# Substitutions in a minibinder against a DUF1987 protein

The target is a DUF1987 domain-containing protein from Bacteroidota.

Target sequence: MESIQISATENSPEINFNINEGLFIIKGKSIVSEVDKFYAPILDWLQEFQTKATSEINFIFDLEYFNIFSSKRILFILYTLSDIRARGIDVRVTWYFSMEDDDMKEVGEDYACMVNIPFDFISKSVAHELI

Starting binder: MSQKELKKKVFEVLGSMSDDTLRKVMKLIKKKLGIKDESEEFDVKDLKYFRNTLAEFIKENGLGNVSPEEVIKEFIEYLKQ

Modelled complex:
């Protein structure tokens, strides 16, 4: 199966799932109004990848903010990753949050409770994001 | 029930809601909490309102072992009061 790449827009995140490097990135803003239209092909891709994954996976959530509808899809992504890890594949999640955004860190910690996947929480400052 | 189990229940209920139901629920939560932000984009801060309000409802009504569908129905009735 092929890697997937979707460019970011003002309301939708960048998607860069690189199978060869085992590096999977969701980055930007997720406030899409047609959330199923955006995420359904991504979730379908991950469901196929679930049965074919053989190498270490580092899955990165670098989200500035997201709406509650996107939060459901993040949950479904994490369930798929949990199934991959249950097959014995080394899977980890990296969760970025702005240092001033306690809500983003807290929701990441709540997601970590839902799955048996090690999370790495990495803070970013507002000044760091401007660089 | 433990805080971990309560958090899991909240996300299970979230995952079982249709987007139309979730939009309705979020409007009801904001109305019940007196939040005047009328944005319908419902960001991470609004997710916090959802998680906290639903968690308190589940805990106070002993709904930890009730199906997500029944929790949703009872939660909507509660929010309309």
């Amino acid at each position: 199966m092929e890697s997937i790449q979707i460019s970011a827009t003002e309301n939708s995140p960048e998607i860069n799932f690189n199978i060869n490097e085992g590096l999977f990135i969701i980055k930007g803003k997720s406030i899409v109004s047609e959330v199923d239209k955006f995420y359904a092909p991504i979730l379908d891709w991950l469901q196929e990848f679930q049965t074919k994954a053989t190498s270490e996976i580092n899955f990165i959530f670098d989200l500035e903010y997201f709406n509650i509808f996107s939060s459901k899809r993040i949950l479904f992504i994490l369930y798929t990753l949990s199934d991959i890890r249950a097959r014995g594949i080394d899977v980890r999640v990296t969760w970025y949050f702005s240092m001033e955004d306690d809500d983003m860190k807290e929701v990441g910690e709540d997601y970590a409770c839902m799955v048996n996947i090690p999370f790495d929480f990495i803070s970013k400052s507002v000044a760091h994001e401007l660089i | 029930m433990s805080q971990k189990e309560l958090k899991k229940k909240v996300f299970e209920v979230l995952g079982s809601m249709s987007d139309d139901t979730l939009r309705k629920v979020m409007k009801l939560i904001k109305k019940k909490l007196g939040i005047k932000d009328e944005s319908e984009e419902f960001d991470v801060k609004d997710l916090k309102y959802f998680r906290n309000t639903l968690a308190e409802f589940i805990k106070e009504n002993g709904l930890g072992n009730v199906s997500p569908e029944e929790v949703i129905k009872e939660f909507i009735e509660y929010l309309k009061q």

Every structure and change in binding here comes from computation, not experiment.

## K4D

Binder Lys4, in helix 1, only grazes target Cys113. The model suggests that K4D leaves affinity about where it was. Asp4 rests against Cys113, apparently adding little, so the starting sequence remains the working design.

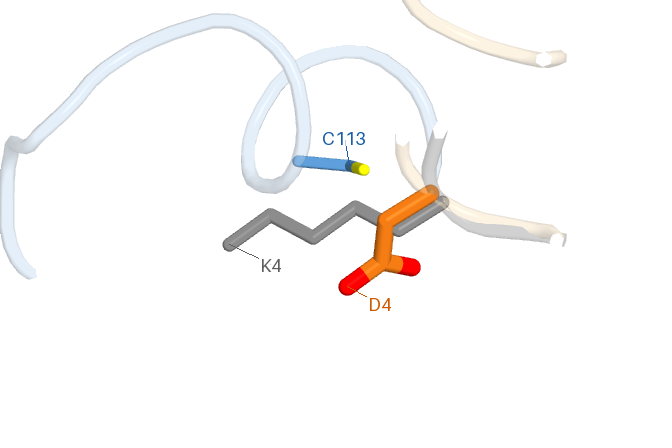
K4D beside target Cys113, with the old side chain gray, the new one orange and target residues blue. Only one of the repeated predictions is pictured each time, with dashes for its possible hydrogen bonds; the description keeps to bonds found in a majority of the models.

## D19Q/R23Q

In binder helix 2, Asp19 and Arg23 both lie against target Phe69. Asp19 also forms salt bridges with target Lys72 and Arg73, though it sits near the like-charged Asp36. This pair is predicted to hurt binding badly. Both glutamines still meet Phe69, but the salt bridges vanish, a likely cause that cannot be separated from R23Q.

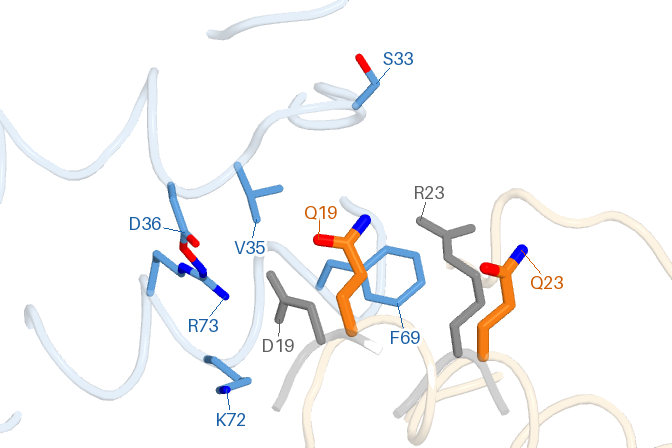
D19Q/R23Q with target Asp36, Phe69, Lys72 and Arg73.

## L22W/L47S

Binder Leu22 (helix 2) contacts target Ile68, Phe69 and Lys72, while Leu47 (helix 3) contacts target Ile68 and Val107. Here's what the pair does: it sharply lowers predicted affinity. No reliable bound arrangement emerges, so crowding by tryptophan and a cavity left by serine are only guesses.

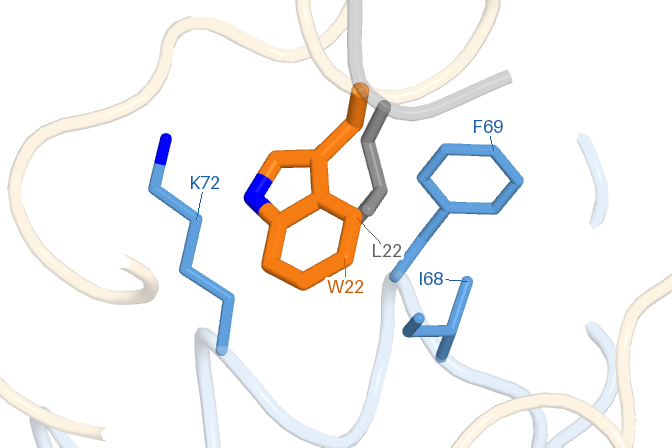
L22W with target Ile68, Phe69 and Lys72.

## F11V/E41D

Binder Phe11, in helix 1, nestles among target Leu75, Asp110, Tyr111 and Met114; the binder's loop residue Glu41 skims target Ile31, Asn67 and Ile68. The model puts this mutant's affinity far lower. Val11 keeps only Met114, and Asp41 brushes Asn67. Losing the ring's broad packing is probably the main cost, though neither substitution is tested alone.

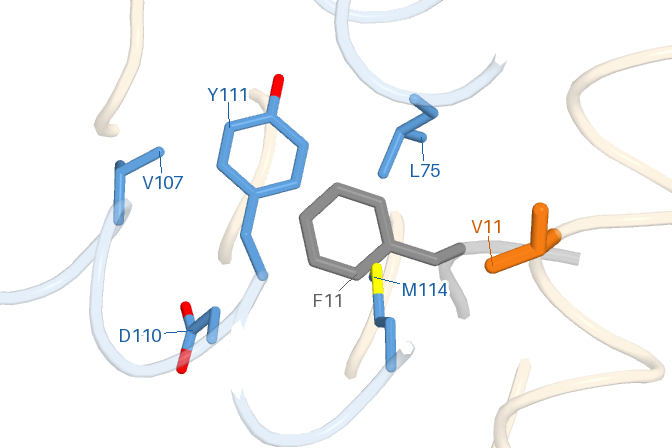
F11V with target Leu75, Asp110, Tyr111 and Met114.

## E12W/S18V

Let's talk about E12W/S18V. Binder Glu12 (helix 1) grazes target Met114, and Ser18, in the following loop, grazes target Lys72. Predicted binding hardly changes. Trp12 finds no lasting contact and Val18 stays marginal, suggesting that both positions are peripheral.

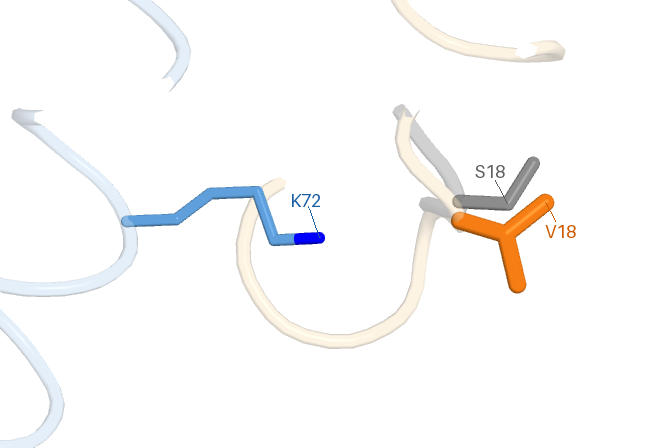
S18V beside target Lys72.

## K7R

Binder Lys7, in helix 1, lies against target Asp110 and forms a salt bridge with it. Here's what K7R does: it raises predicted affinity, and so joins the working design.

Arg7 pairs with both Glu106 and Asp110 of the target, plausibly because its longer, broader side chain covers more surface. Contacts shift elsewhere too: binder Phe42 and Val44 gain new packing but lose their backbone hydrogen bonds to the target.

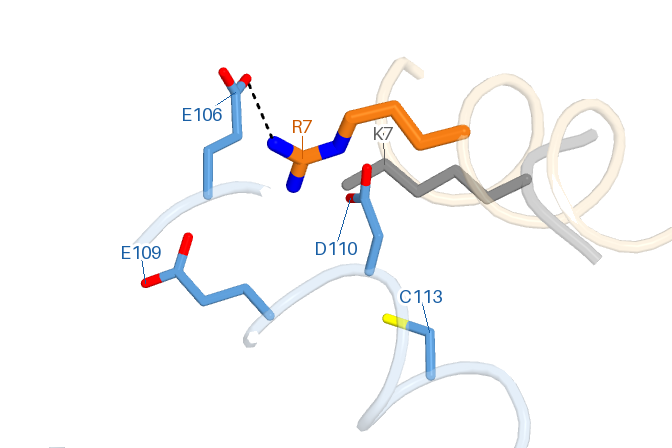
K7R with target Glu106, Glu109, Asp110 and Cys113.

## L14H/R51L

Binder Leu14 (helix 1) touches target Ile68 and Lys72. Binder Arg51 (helix 3) forms salt bridges with target Glu106 and Asp110 and contacts Val107. The model suggests higher affinity than before, and both substitutions carry forward.

His14 keeps Lys72 and adds a hydrogen bond to target Ser71, while Leu51 only brushes Asp110. Binder Phe42 regains its backbone bond to Ile68. These bonds may outweigh the lost salt bridges, but neither substitution can take sole credit.

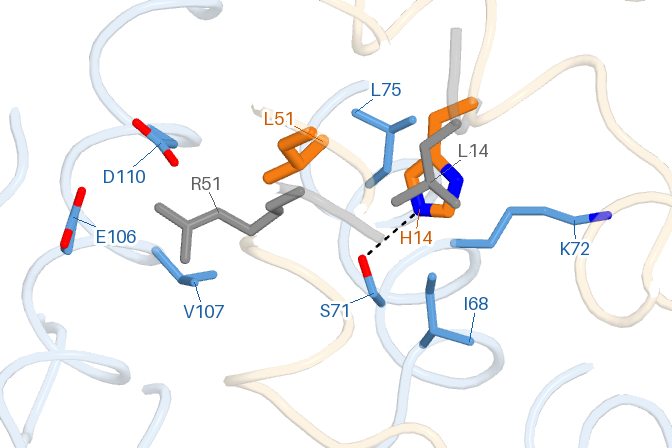
L14H/R51L with target Ile68, Ser71, Lys72, Glu106 and Asp110.

## S18Q/D43E

Let's consider two binder loop residues: Ser18 skims target Lys72, and Asp43 skims target Phe66 and Asn67. S18Q/D43E is predicted to hurt binding. The light contacts persist, with Glu43 also brushing target Tyr65, so they don't explain the loss.

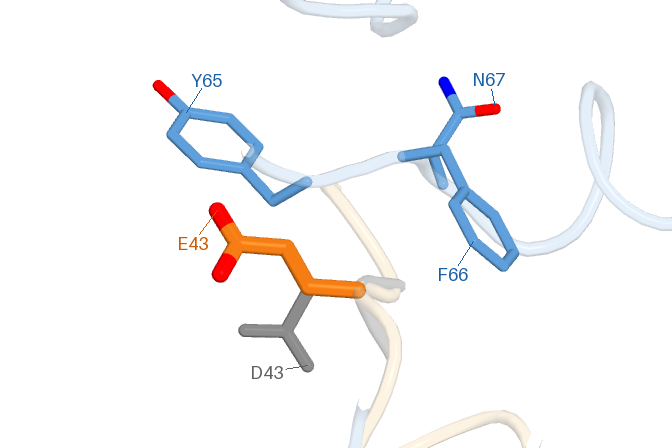
D43E with target Tyr65, Phe66 and Asn67.

## R7N/M26W

Binder Arg7 now contacts target Cys113 and pairs with Asp110; binder Met26 (helix 2) rests on target Ile68. Together, the substitutions lower computed affinity steeply. Asn7 scarcely reaches the target, Trp26 makes no stable contact, and binder Phe42 loses its backbone bond to Ile68. Asparagine may be too short, tryptophan too bulky, or both.

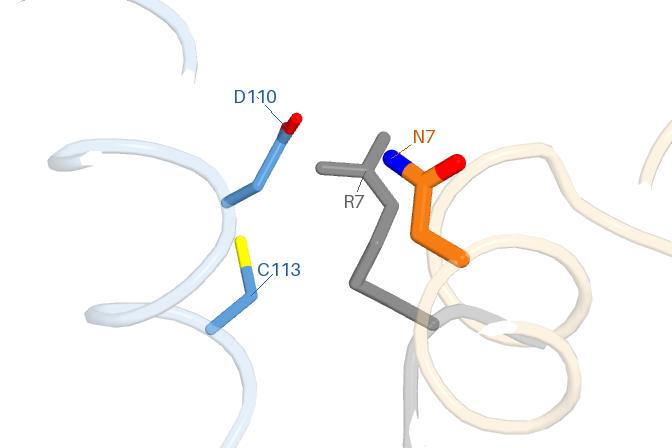
R7N with target Asp110 and Cys113.

## G15Y/L22Y

Binder Gly15, in helix 1, lightly touches target Lys72, Leu75 and Phe76, while binder Leu22 sits against target Ile68 and Phe69. The model suggests this mutant leaves affinity far lower. Yet Tyr15 contacts target Leu75, Phe76 and Tyr79, and Tyr22 keeps leucine's partners. The contacts don't account for the drop; perhaps the larger rings strain the fit.

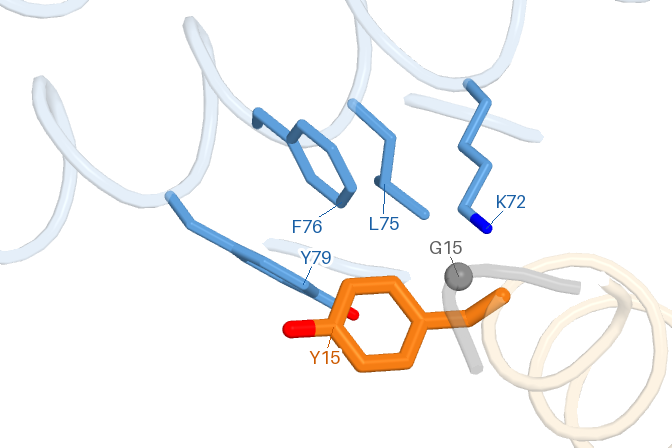
G15Y with target Lys72, Leu75, Phe76 and Tyr79.

## G15N/L51A

Let's talk about G15N/L51A, which replaces the same glycine along with binder Leu51, a light contact for target Asp110. It greatly weakens predicted binding. Asn15 meets target Phe76 and Ala51 has no steady partner. Binder Phe11 loses target Leu75, and binder His14 switches its hydrogen bond from target Ser71 to the Ile68 backbone. Both mutants at position 15 fit the idea that a side chain there disturbs the helix's seating, though neither isolates it.

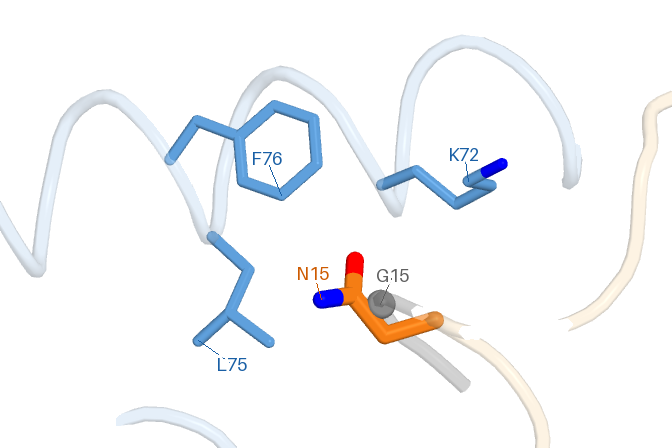
G15N with target Lys72, Leu75 and Phe76.

## H14E/D43V

Binder His14 bonds to target Ser71 and leans on Lys72; binder Asp43 grazes target Phe66 and Asn67. Here's what the pair does: it lowers predicted affinity. Glu14 keeps both contacts and Val43 gains target Tyr65, so the cause is unclear. Partly burying glutamate's charge is one possible cost.

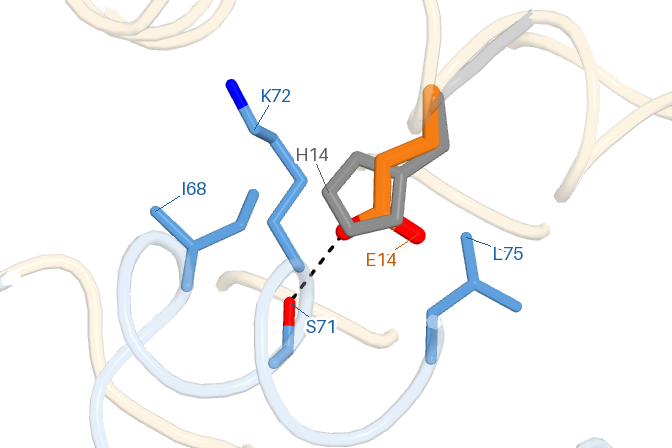
H14E with target Ile68, Ser71, Lys72 and Leu75.

## R7Y/D43G

Binder Arg7 contacts target Cys113 and forms a salt bridge with Asp110, while binder Asp43 skims target Phe66 and Asn67. The model suggests that R7Y/D43G leaves affinity higher, making this the working design.

Tyr7 keeps both packing partners without the salt bridge, and Gly43 makes only light contact. Binder Gln3 reaches Cys113, and binder Lys4 hydrogen-bonds to target Asn116. Reach may matter more than charge at position 7, and glycine may relax the loop, but their effects cannot be separated.

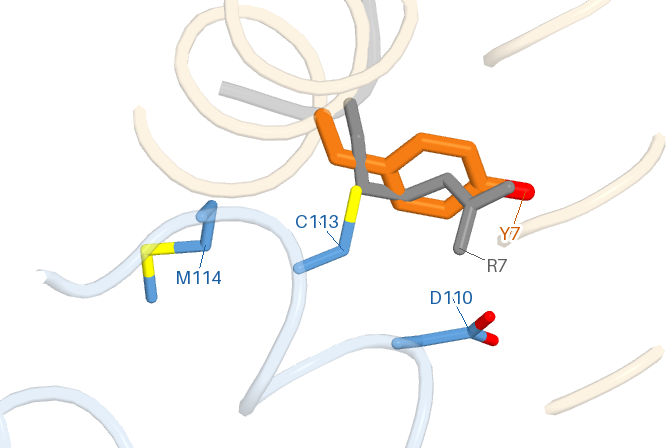
R7Y with target Asp110, Cys113 and Met114.

## H14S

Let's look at H14S, which alters only the binder histidine touching target Ser71 and Lys72. It is predicted to hurt binding severely. Ser14 holds no lasting contact, and binder Gln3 and Tyr7 lose packing further along the helix. Serine can hydrogen-bond but is probably too short to span this gap.

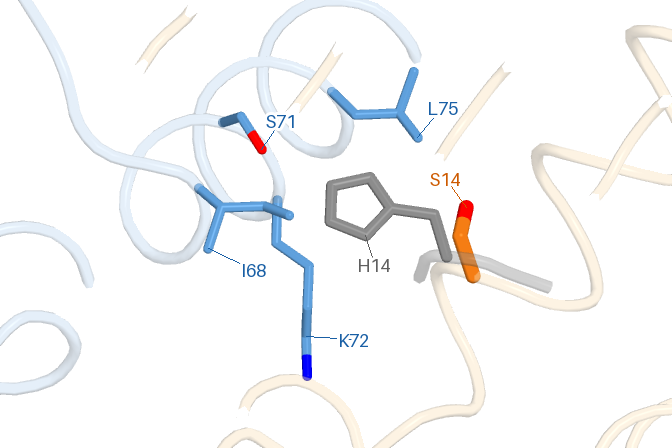
H14S with target Ile68, Ser71, Lys72 and Leu75.

## E41I

In the working design, binder Glu41 rests against target Tyr65. Here's what E41I does: it keeps predicted affinity about the same, and is not retained. Ile41 just brushes target Ile31, Tyr65 and Asn67, suggesting that little depends on this side chain.

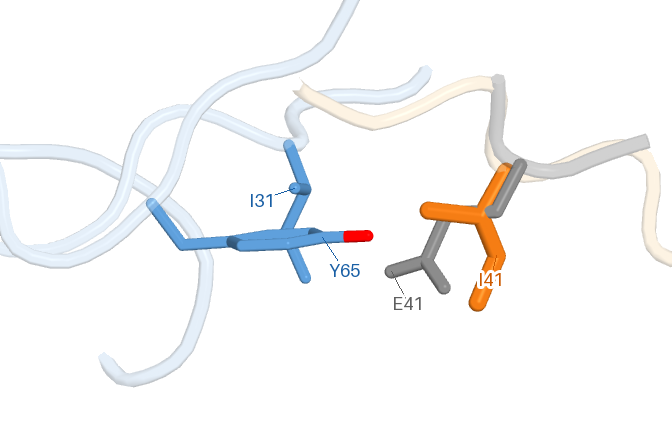
E41I with target Ile31 and Tyr65.

## K45A/L47I

In binder helix 3, Lys45 touches target Asp103, and Leu47 contacts target Phe66, Ile68, Ser71 and Val107. The model leaves this mutant's affinity roughly where it was, so the working design stands. Ala45 grazes Asp103, while Ile47 trades Ser71 for target Asn67 and keeps the rest. A similar hydrophobic side chain seems sufficient at 47.

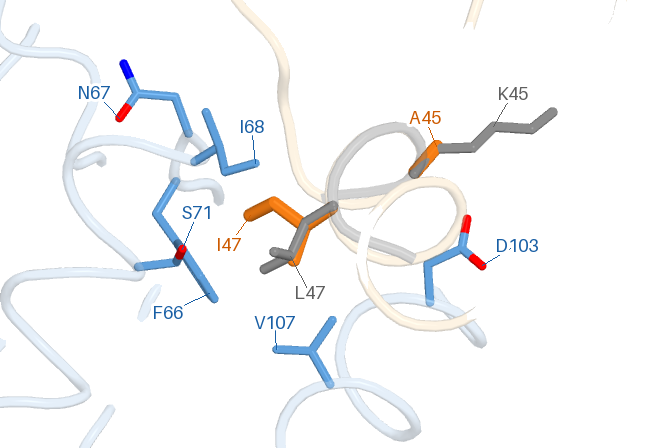
K45A/L47I with target Phe66, Ile68, Asp103 and Val107.

## What this target wants from a binder

The best design carries K7Y/L14H/D43G/R51L relative to the start. It is predicted to bind far better, with a confidently modelled interface.

Final binder: MSQKELYKKVFEVHGSMSDDTLRKVMKLIKKKLGIKDESEEFGVKDLKYFLNTLAEFIKENGLGNVSPEEVIKEFIEYLKQ

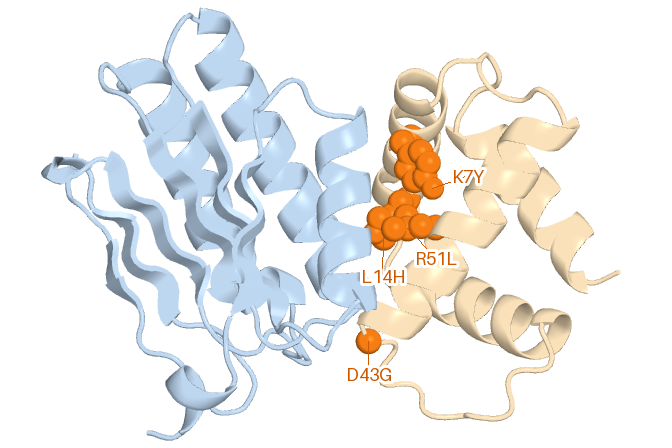
The final complex, with the target pale blue, the binder pale orange and the substituted side chains as orange spheres.

The predictions favor hydrophobic coverage of target Ile68 and Phe69, shared among binder Leu22, Met26, Phe42, Phe50 and a leucine or isoleucine at 47. Binder Phe42 and Val44 add backbone hydrogen bonds to target Ile68 and Phe66, and an acid at binder position 19 appears to suit target Arg73.

Along binder helix 1, they favor a large side chain at 7, such as arginine or tyrosine, a phenylalanine at 11 against target Leu75, Tyr111 and Met114, a histidine at 14 reaching target Ser71 and Lys72, and glycine at 15.

They argue most directly against shortening binder position 14 to serine. Paired substitutions also caution against shrinking 7 or 11, adding a side chain at 15, neutralizing 19 and 23, placing large aromatics at 22 or 26, or making 47 small and polar. Binder positions 4, 12, 41 and 45 look more tolerant, and extra contacts alone do not guarantee better predicted binding.